Q: What is the target, and where does the binder sit on it?

A: The target is a polymerase beta nucleotidyltransferase domain-containing protein from Candidatus Bathyarchaeota, or possibly one domain of it. The site is mostly helical and mixes aromatic, aliphatic and charged side chains.

Q: The target sequence is: MNLEKLRRIVEKICSKANCVYAILFGSYANGKIKDYSDIDLAVYFSDVKNDYMDTALNLAFKLEEALGRKVDVIPLNIADSIIKYEVFTHGILLYCTNHTKYFDDHVNAIDEYLDFKPCFERFYRKNLREI

The starting design, a helical minibinder of 76 residues, is: MRRFFRRFRDFDEEDEEEILKKVAENLSDYMVSFLEKNNGDLEDGLELFEEEVEQSSGRSKRIYEYTVELLEEKME

Predicted starting complex, target first:
Amino acid sequence: MNLEKLRRIVEKICSKANCVYAILFGSYANGKIKDYSDIDLAVYFSDVKNDYMDTALNLAFKLEEALGRKVDVIPLNIADSIIKYEVFTHGILLYCTNHTKYFDDHVNAIDEYLDFKPCFERFYRKNLREI
Amino acid sequence: MRRFFRRFRDFDEEDEEEILKKVAENLSDYMVSFLEKNNGDLEDGLELFEEEVEQSSGRSKRIYEYTVELLEEKME
């Protein structure tokens, strides 16, 4: 399945859900696509009354039905800064209804990551004993 | 898990400004693509990011400044 077909299906399904933007990441985004590769999607949802994890699972089921392969959906609303950095830096934006929100979130995720990067590395070195 | 920590360390050696410029490239490329698909003018995109520069500080302001520069280059 090529990227443009994936984009069209994601747009169709996300437009009927509470999705502000959706970003493809992981092996599919890096061009290492194999027939059996899972699709990893990070989604920022608009204000929902339910659990963001439940909302993400429901969207994943709808996408799996349409695409005929496994889809994992991560709700960006509750993702940590390391995941956000990976998604925004290496991902491919497939769907967006509010470009300013996407720009702000991208910029803020990088800023947050860079603020905490030195502290996280000090903790990591203490616990993993770098060579 | 170890692959994620290794990737985090790799960015520790990068110049912070290079990371900010990469973000600006992503924003600029997205805006150009969006405007082309919607028959928009690059000047409209430029105005949007110029407002973000005025309303931002620190790293965010520098990212938007780089984004403005990239868009101005594409208008030449």

What evidence is there for how its mutants behave?

A: Every structure and outcome here is computed, and none is measured. Each mutant is compared with the parent sequence, meaning the best design so far. Residues belong to the binder unless marked as the target's.

Q: What does F34W, in helix 2, do?

A: The mutant ranks higher and becomes the parent sequence. Phe34 and Trp34 both rest against target His99. The larger indole ring may cover that histidine more fully.

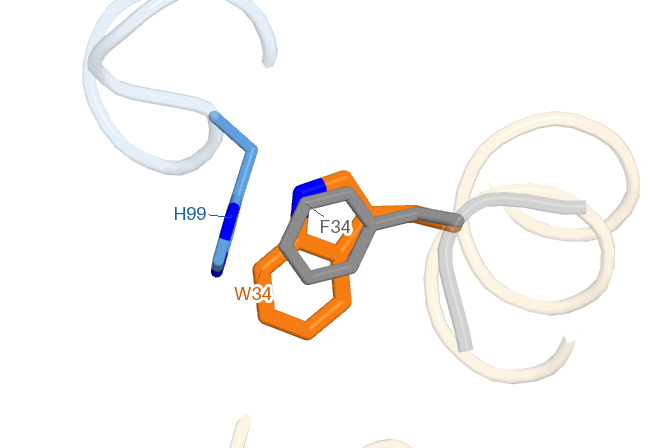
F34W beside target His99, with the old side chain in gray, the new one in orange and the target's residues in blue. Dashes in these pictures mark polar contacts in a single prediction; only those that persist from model to model count as bonds in the text.

Q: What about D12E, E16Q, L48F and R59K, one in each helix?

A: The calculation strongly disfavors them, and they are dropped. The mutant cannot be placed reliably on the target, so its contacts are unknown. In the parent sequence, Arg59 forms salt bridges with target Asp111 and Asp115 and hydrogen bonds to the backbone of that Asp111. Lysine may be unable to reproduce this network, but the other swaps could also be responsible.

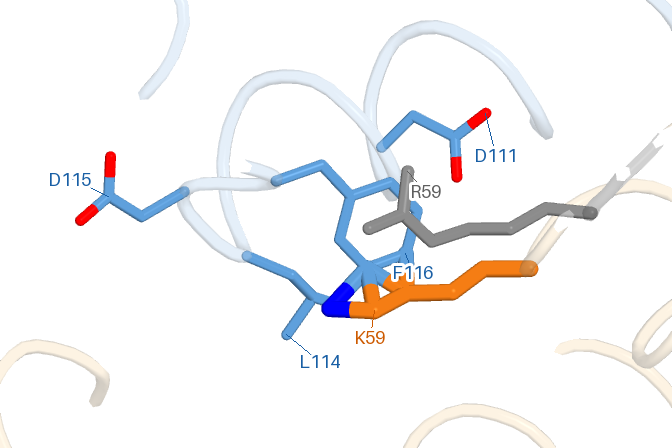
R59K with target Asp111, Leu114, Asp115 and Phe116.

Q: How do E16D and L27I fare in helix 2?

A: The modelled interaction gets stronger, and both are carried forward. Asp16 keeps the contact that Glu16 has with target Leu114 and adds a salt bridge to target Lys117. Leu27 touches target Phe103 and His106, while Ile27 keeps only the former. Elsewhere, Asn26 gains a hydrogen bond to target Tyr102, and Leu48 leaves target Phe103. The salt bridge is a plausible contributor, though neither swap is tested alone.

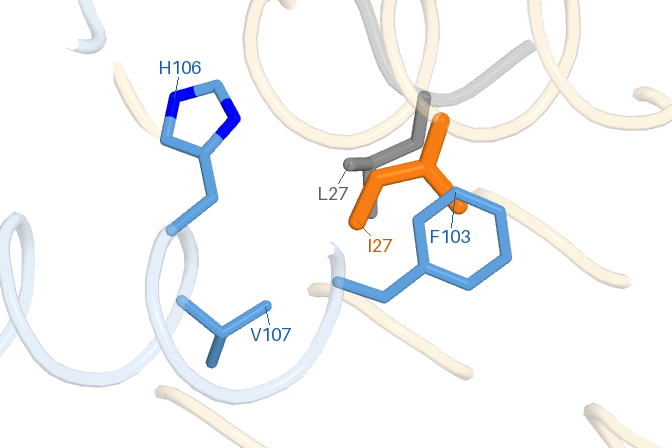
L27I with target Phe103, His106 and Val107.

Q: And F8R, in helix 1?

A: It ranks about the same, so Phe8 stays. The phenylalanine lies against target Phe120 and Tyr124, whereas arginine finds no lasting partner. That aromatic contact seems to contribute little.

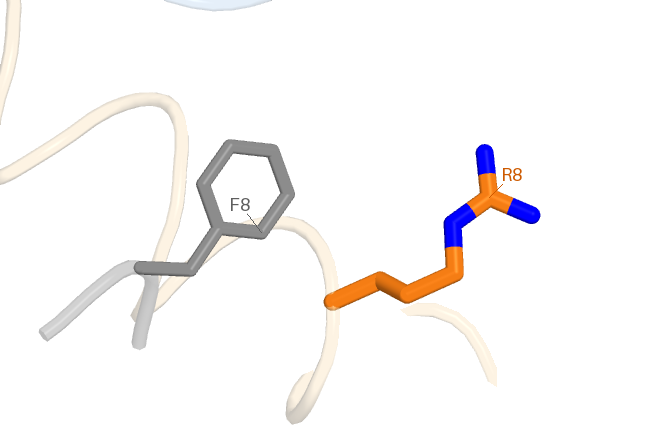
F8R, with the old binder laid onto the new pose.

Q: What happens with Y30E in helix 2 and S60K in helix 4?

A: The pair is favored by the calculation and joins the parent sequence. Glu30 retains the tyrosine's contacts with target Leu93 and Phe103 but loses target His99. Ser60 only grazes target Val107 and Asn108, while the longer Lys60 lies against the valine and hydrogen bonds to the asparagine. The binder also shifts, so Glu52 is no longer close to the like charge of target Asp104, and Tyr64 loses its hydrogen bond to that aspartate. Longer reach and less repulsion could both help.

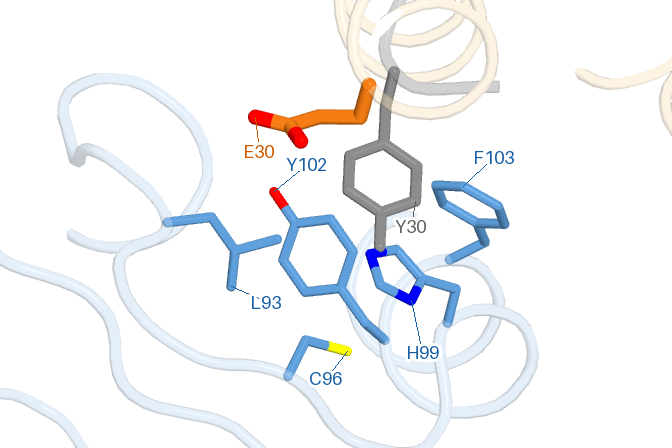
Y30E with target Leu93, His99, Tyr102 and Phe103.

Q: What is the result of Y66M, in helix 4?

A: The ranking holds level, and the swap is not kept. Although the pose shifts, neither tyrosine nor methionine has a stable contact with the target here.

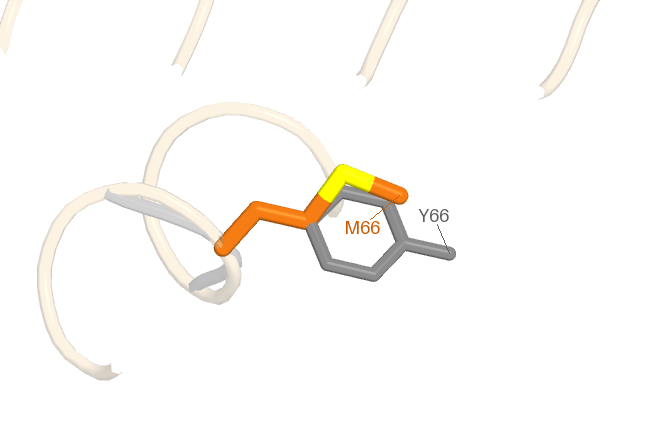
Y66M in the binder.

Q: How about reversing a charge in helix 3 with E52K?

A: This mutant ranks higher and is the new parent sequence. Glu52 merely brushes target Thr100, but Lys52 forms a salt bridge with target Asp104. Tyr64 also regains its hydrogen bond to that aspartate. The gain belongs to this single swap, probably because a positive side chain complements the acidic spot.

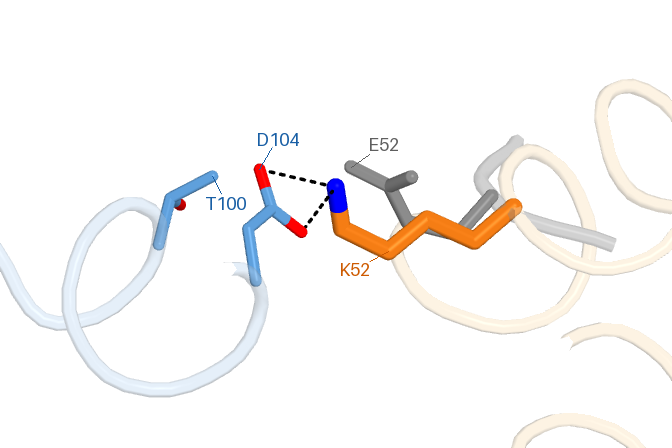
E52K with target Thr100 and Asp104.

Q: And L48M, a turn away on that helix?

A: The calculation has no clear preference, so Leu48 remains. Leucine hardly reaches target Thr100, while the flexible methionine settles against target Phe103. Arg7 also picks up a salt bridge to target Glu86. These added contacts bring no evident advantage.

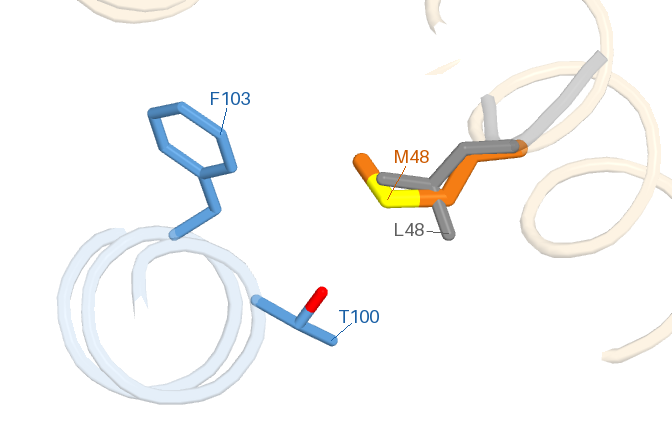
L48M with target Thr100 and Phe103.

Q: What if F8G removes a side chain altogether?

A: The modelled interaction is about as strong as before, and the parent sequence stands. The contact between Phe8 and target Tyr124 disappears, as does a backbone hydrogen bond between Glu14 and target Lys117. As with arginine, the ring looks dispensable.

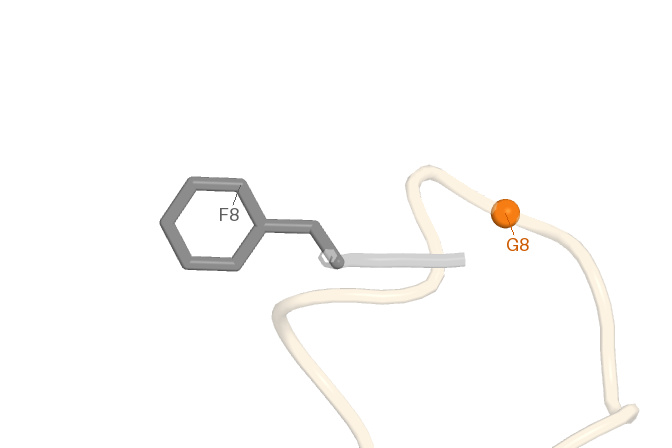
F8G, with the old binder superimposed on the new pose.

Q: What does L20M do in helix 2?

A: It leaves the ranking essentially unchanged and is not adopted. Leu20 skims target Ile110 and Leu114, and Met20 makes fuller contact with the latter. Either hydrophobic side chain appears adequate.

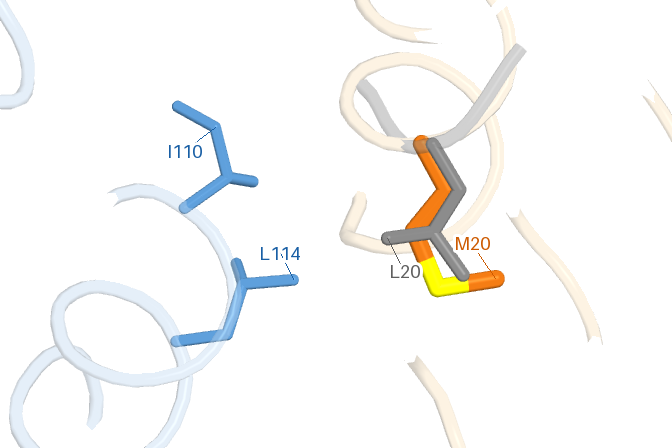
L20M with target Ile110 and Leu114.

Q: Suppose K22Y, in helix 2, is combined with L48M?

A: The mutant ranks alongside the parent sequence and does not replace it. Lys22 has no regular partner, whereas Tyr22 leans on target Thr89 and hydrogen bonds to its backbone. Met48 again reaches target Phe103, and Lys60 adds packing against target Asn108. The contacts do not explain why nothing is gained.

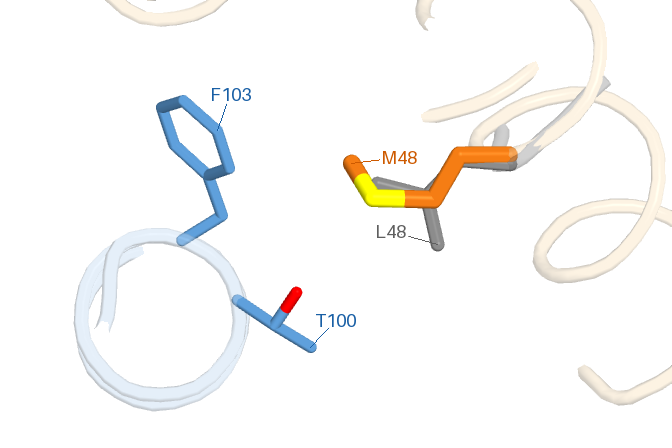
L48M in this mutant, with target Thr100 and Phe103.

Q: What about F8R with M31A, W34Y and K37S in helix 2?

A: The set is neither favored nor disfavored, and none of it is kept. Arg8 gives up the ring's contact with target Tyr124, while Ala31 still touches target Phe103, as methionine does. Tyr34 stays against target His99 but lacks the hydrogen bond that Trp34 now makes to it. Position 37 has no stable contact either way. Asp12 is no longer near the like charge of target Glu121, so small gains and losses may cancel.

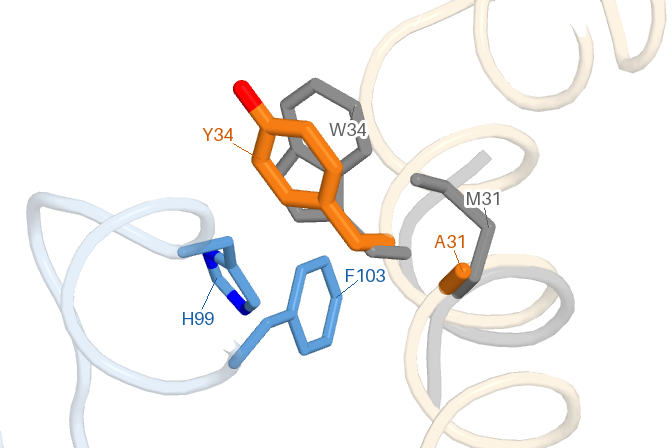
W34Y and M31A with target His99 and Phe103.

Q: How does F11L, in helix 1, compare?

A: It ranks much the same, so Phe11 is retained. The ring touches target Tyr113 and Phe120, and the smaller leucine keeps only the tyrosine. Spanning both seems unnecessary.

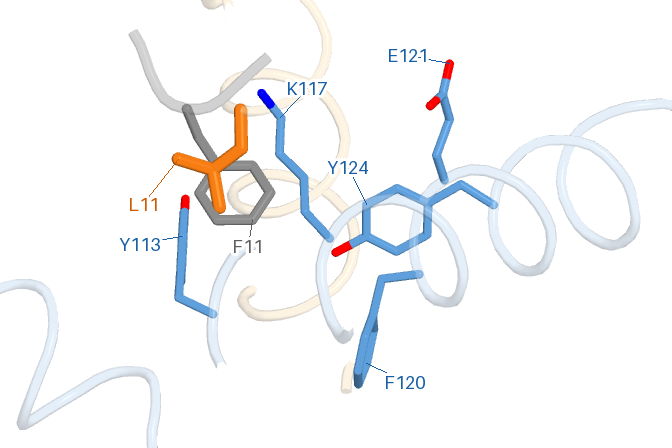
F11L with target Tyr113, Lys117 and Phe120.

Q: And F49V in helix 3 with Y64M in helix 4?

A: The modelled interaction gets much weaker, and both are discarded. Phe49 rests on target Phe103, a contact the short valine fails to hold. Met64 still meets target Val107, but it has no hydroxyl to replace the tyrosine's hydrogen bond to target Asp104. Either loss could matter, as could poorer packing within the binder. Separating Asp12 from target Glu121 does not make up for them.

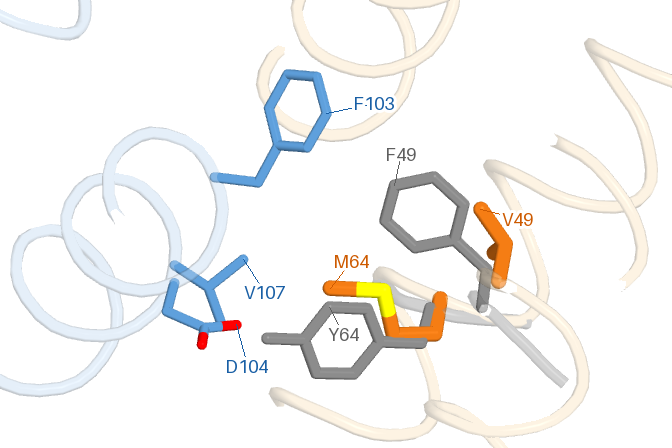
Y64M and F49V with target Phe103, Asp104 and Val107.

Q: What comes of F11V?

A: The ranking shows no real change, and the parent sequence stays. Valine gives up the ring's packing against target Tyr113 and Phe120, leaving only glancing contact with target Tyr113 and Lys117. Together with the swaps at position 8, this suggests that neither of these helix 1 rings is an anchor.

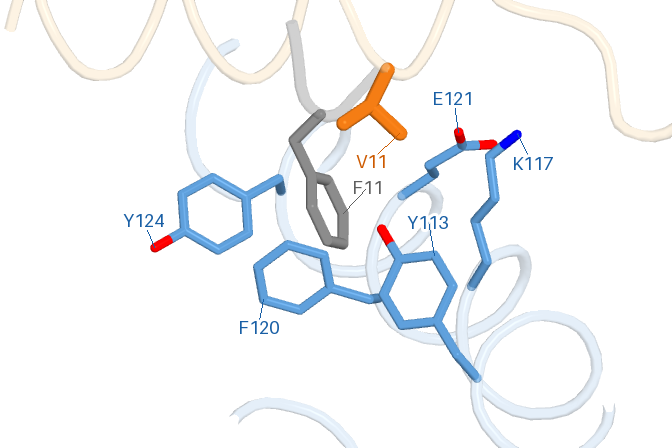
F11V with target Tyr113, Lys117 and Phe120.

Q: What about V23A and N26Q in helix 2, G40R in the following loop, and L48M?

A: The calculation favors this mutant, and all four swaps enter the parent sequence. Val23 touches target His106 and Ile110, while Ala23 keeps only the isoleucine. Asn26 makes just marginal contact, but the longer Gln26 hydrogen bonds to the backbone of target Phe88 and Thr89 and lies against target Thr89 and His106. Met48 meets target Phe103, and position 40 has no lasting partner before or after.

Ile19 also gains contact with target Tyr85 and Ile110, and Ile27 with target His106. A smaller residue at 23 and a longer one at 26 may let helix 2 seat more closely. No swap can take the credit, though the earlier level result suggests L48M is not enough alone.

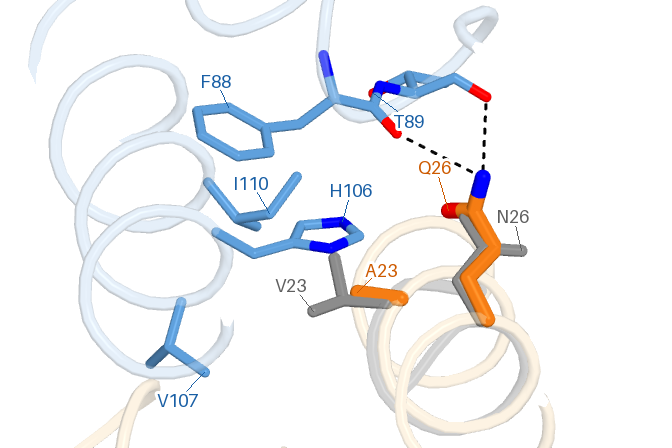
N26Q and V23A with target Phe88, Thr89, His106 and Ile110.

Q: How does a mutant with R6K, D12T, A23Y and I63M do?

A: It ranks far lower and is set aside. In helix 1, position 6 stays clear of the target, and Thr12 meets target Glu121 where Asp12 grazes target Lys117. In helix 4, Met63 preserves the contacts with target Val107 and Ile110. Tyr23 still touches target Ile110 and adds target Thr89 and Tyr85, with a hydrogen bond to the latter. Glu30 gains hydrogen bonds to target Tyr102 and His106.

However, Ile19 loses target Tyr85 and Ile110, and Gln26 loses its bond to the backbone of target Thr89. The bulky tyrosine may displace its neighbors, though its effect is not isolated.

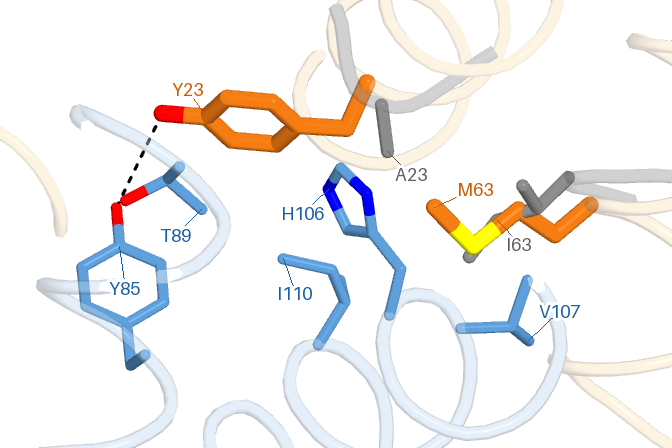
A23Y and I63M with target Tyr85, Thr89, Val107 and Ile110.

Q: What do F8N and R9I do in helix 1?

A: The modelled interaction holds steady, and neither is taken up. In the parent sequence, Phe8 touches target Phe120 and Arg9 touches target Tyr124. Both contacts vanish without evident cost, again suggesting that this stretch is peripheral.

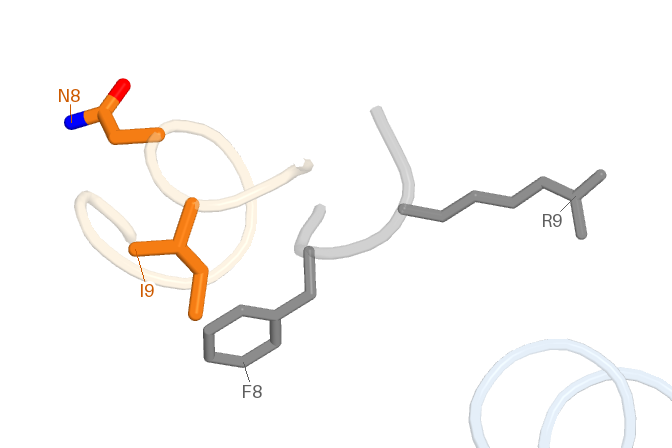
F8N and R9I, with the old binder laid onto the new pose.

Q: And R6A with A23D?

A: The pair ranks lower, so the parent sequence is unchanged. Neither Arg6 nor Ala6 engages the target. Asp23 keeps the contact with target Ile110 and hydrogen bonds to target Tyr85, but the binder shifts. Ile19 loses target Ile110, Glu30 trades target Leu93 for a hydrogen bond to target Tyr102, and Met48 gains target Thr100. A carboxylate against a hydrophobic side chain is a likely cost, although R6A cannot be excluded.

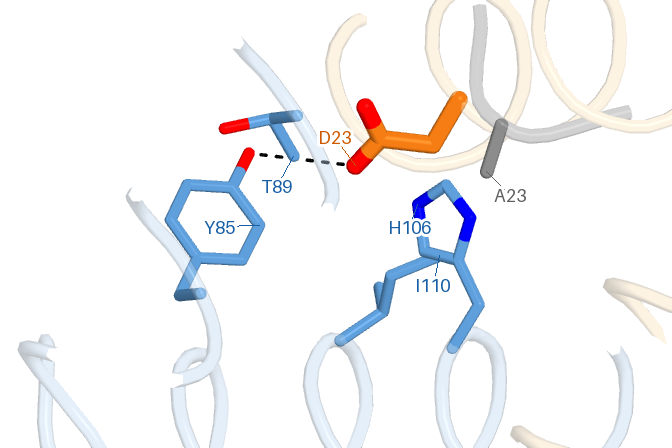
A23D with target Tyr85, Thr89, His106 and Ile110.

Q: Which design ranks highest overall?

A: It carries E16D, V23A, N26Q, L27I, Y30E, F34W, G40R, L48M, E52K and S60K. It ranks far above the starting design, and its interface is predicted with confidence.

Its sequence is: MRRFFRRFRDFDEEDDEEILKKAAEQISDEMVSWLEKNNRDLEDGLEMFEEKVEQSSGRKKRIYEYTVELLEEKME

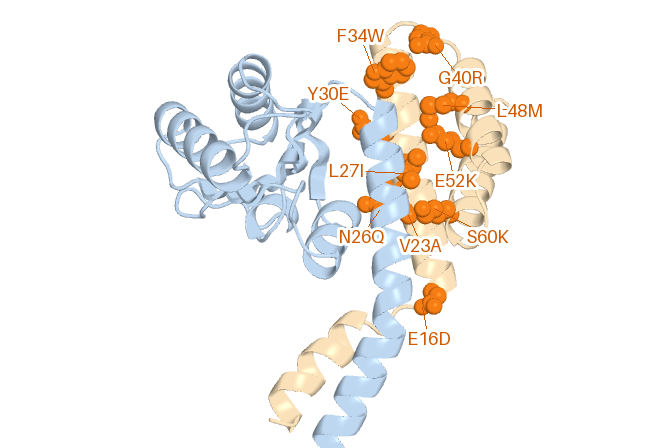
The final complex, with the target in pale blue, the binder in pale orange and side chains that differ from the start as orange spheres.

Q: What does this target want from a binder?

A: The predictions favor an interface carried by binder helices 2, 3 and 4, with hydrophobic side chains along its middle. Ile27, Met31, Met48 and Phe49 surround target Phe103, while Ile19, Ala23, Ile63 and Tyr64 cover the strip formed by target Val107, Ile110 and Leu114. Against target His99, tryptophan at 34 is favored over phenylalanine.

Around that strip, they favor matching charges and hydrogen bonds. The clearest case is Lys52 opposite target Asp104, which also bonds to Tyr64. With support only from combined swaps, they favor Arg59 at target Asp111 and Asp115, Asp16 at target Lys117, Lys60 at target Asn108, and Gln26 at the backbone of target Phe88 and Thr89.

Positions 8, 9, 11 and 66 tolerate the swaps tried, and extra contacts alone do not ensure a higher rank. The disfavored mutants all carry multiple swaps, so their lessons are inferences: avoid a bulky or acidic residue at 23, avoid giving up Phe49 and Tyr64 together, and be wary of disturbing the Arg59 network.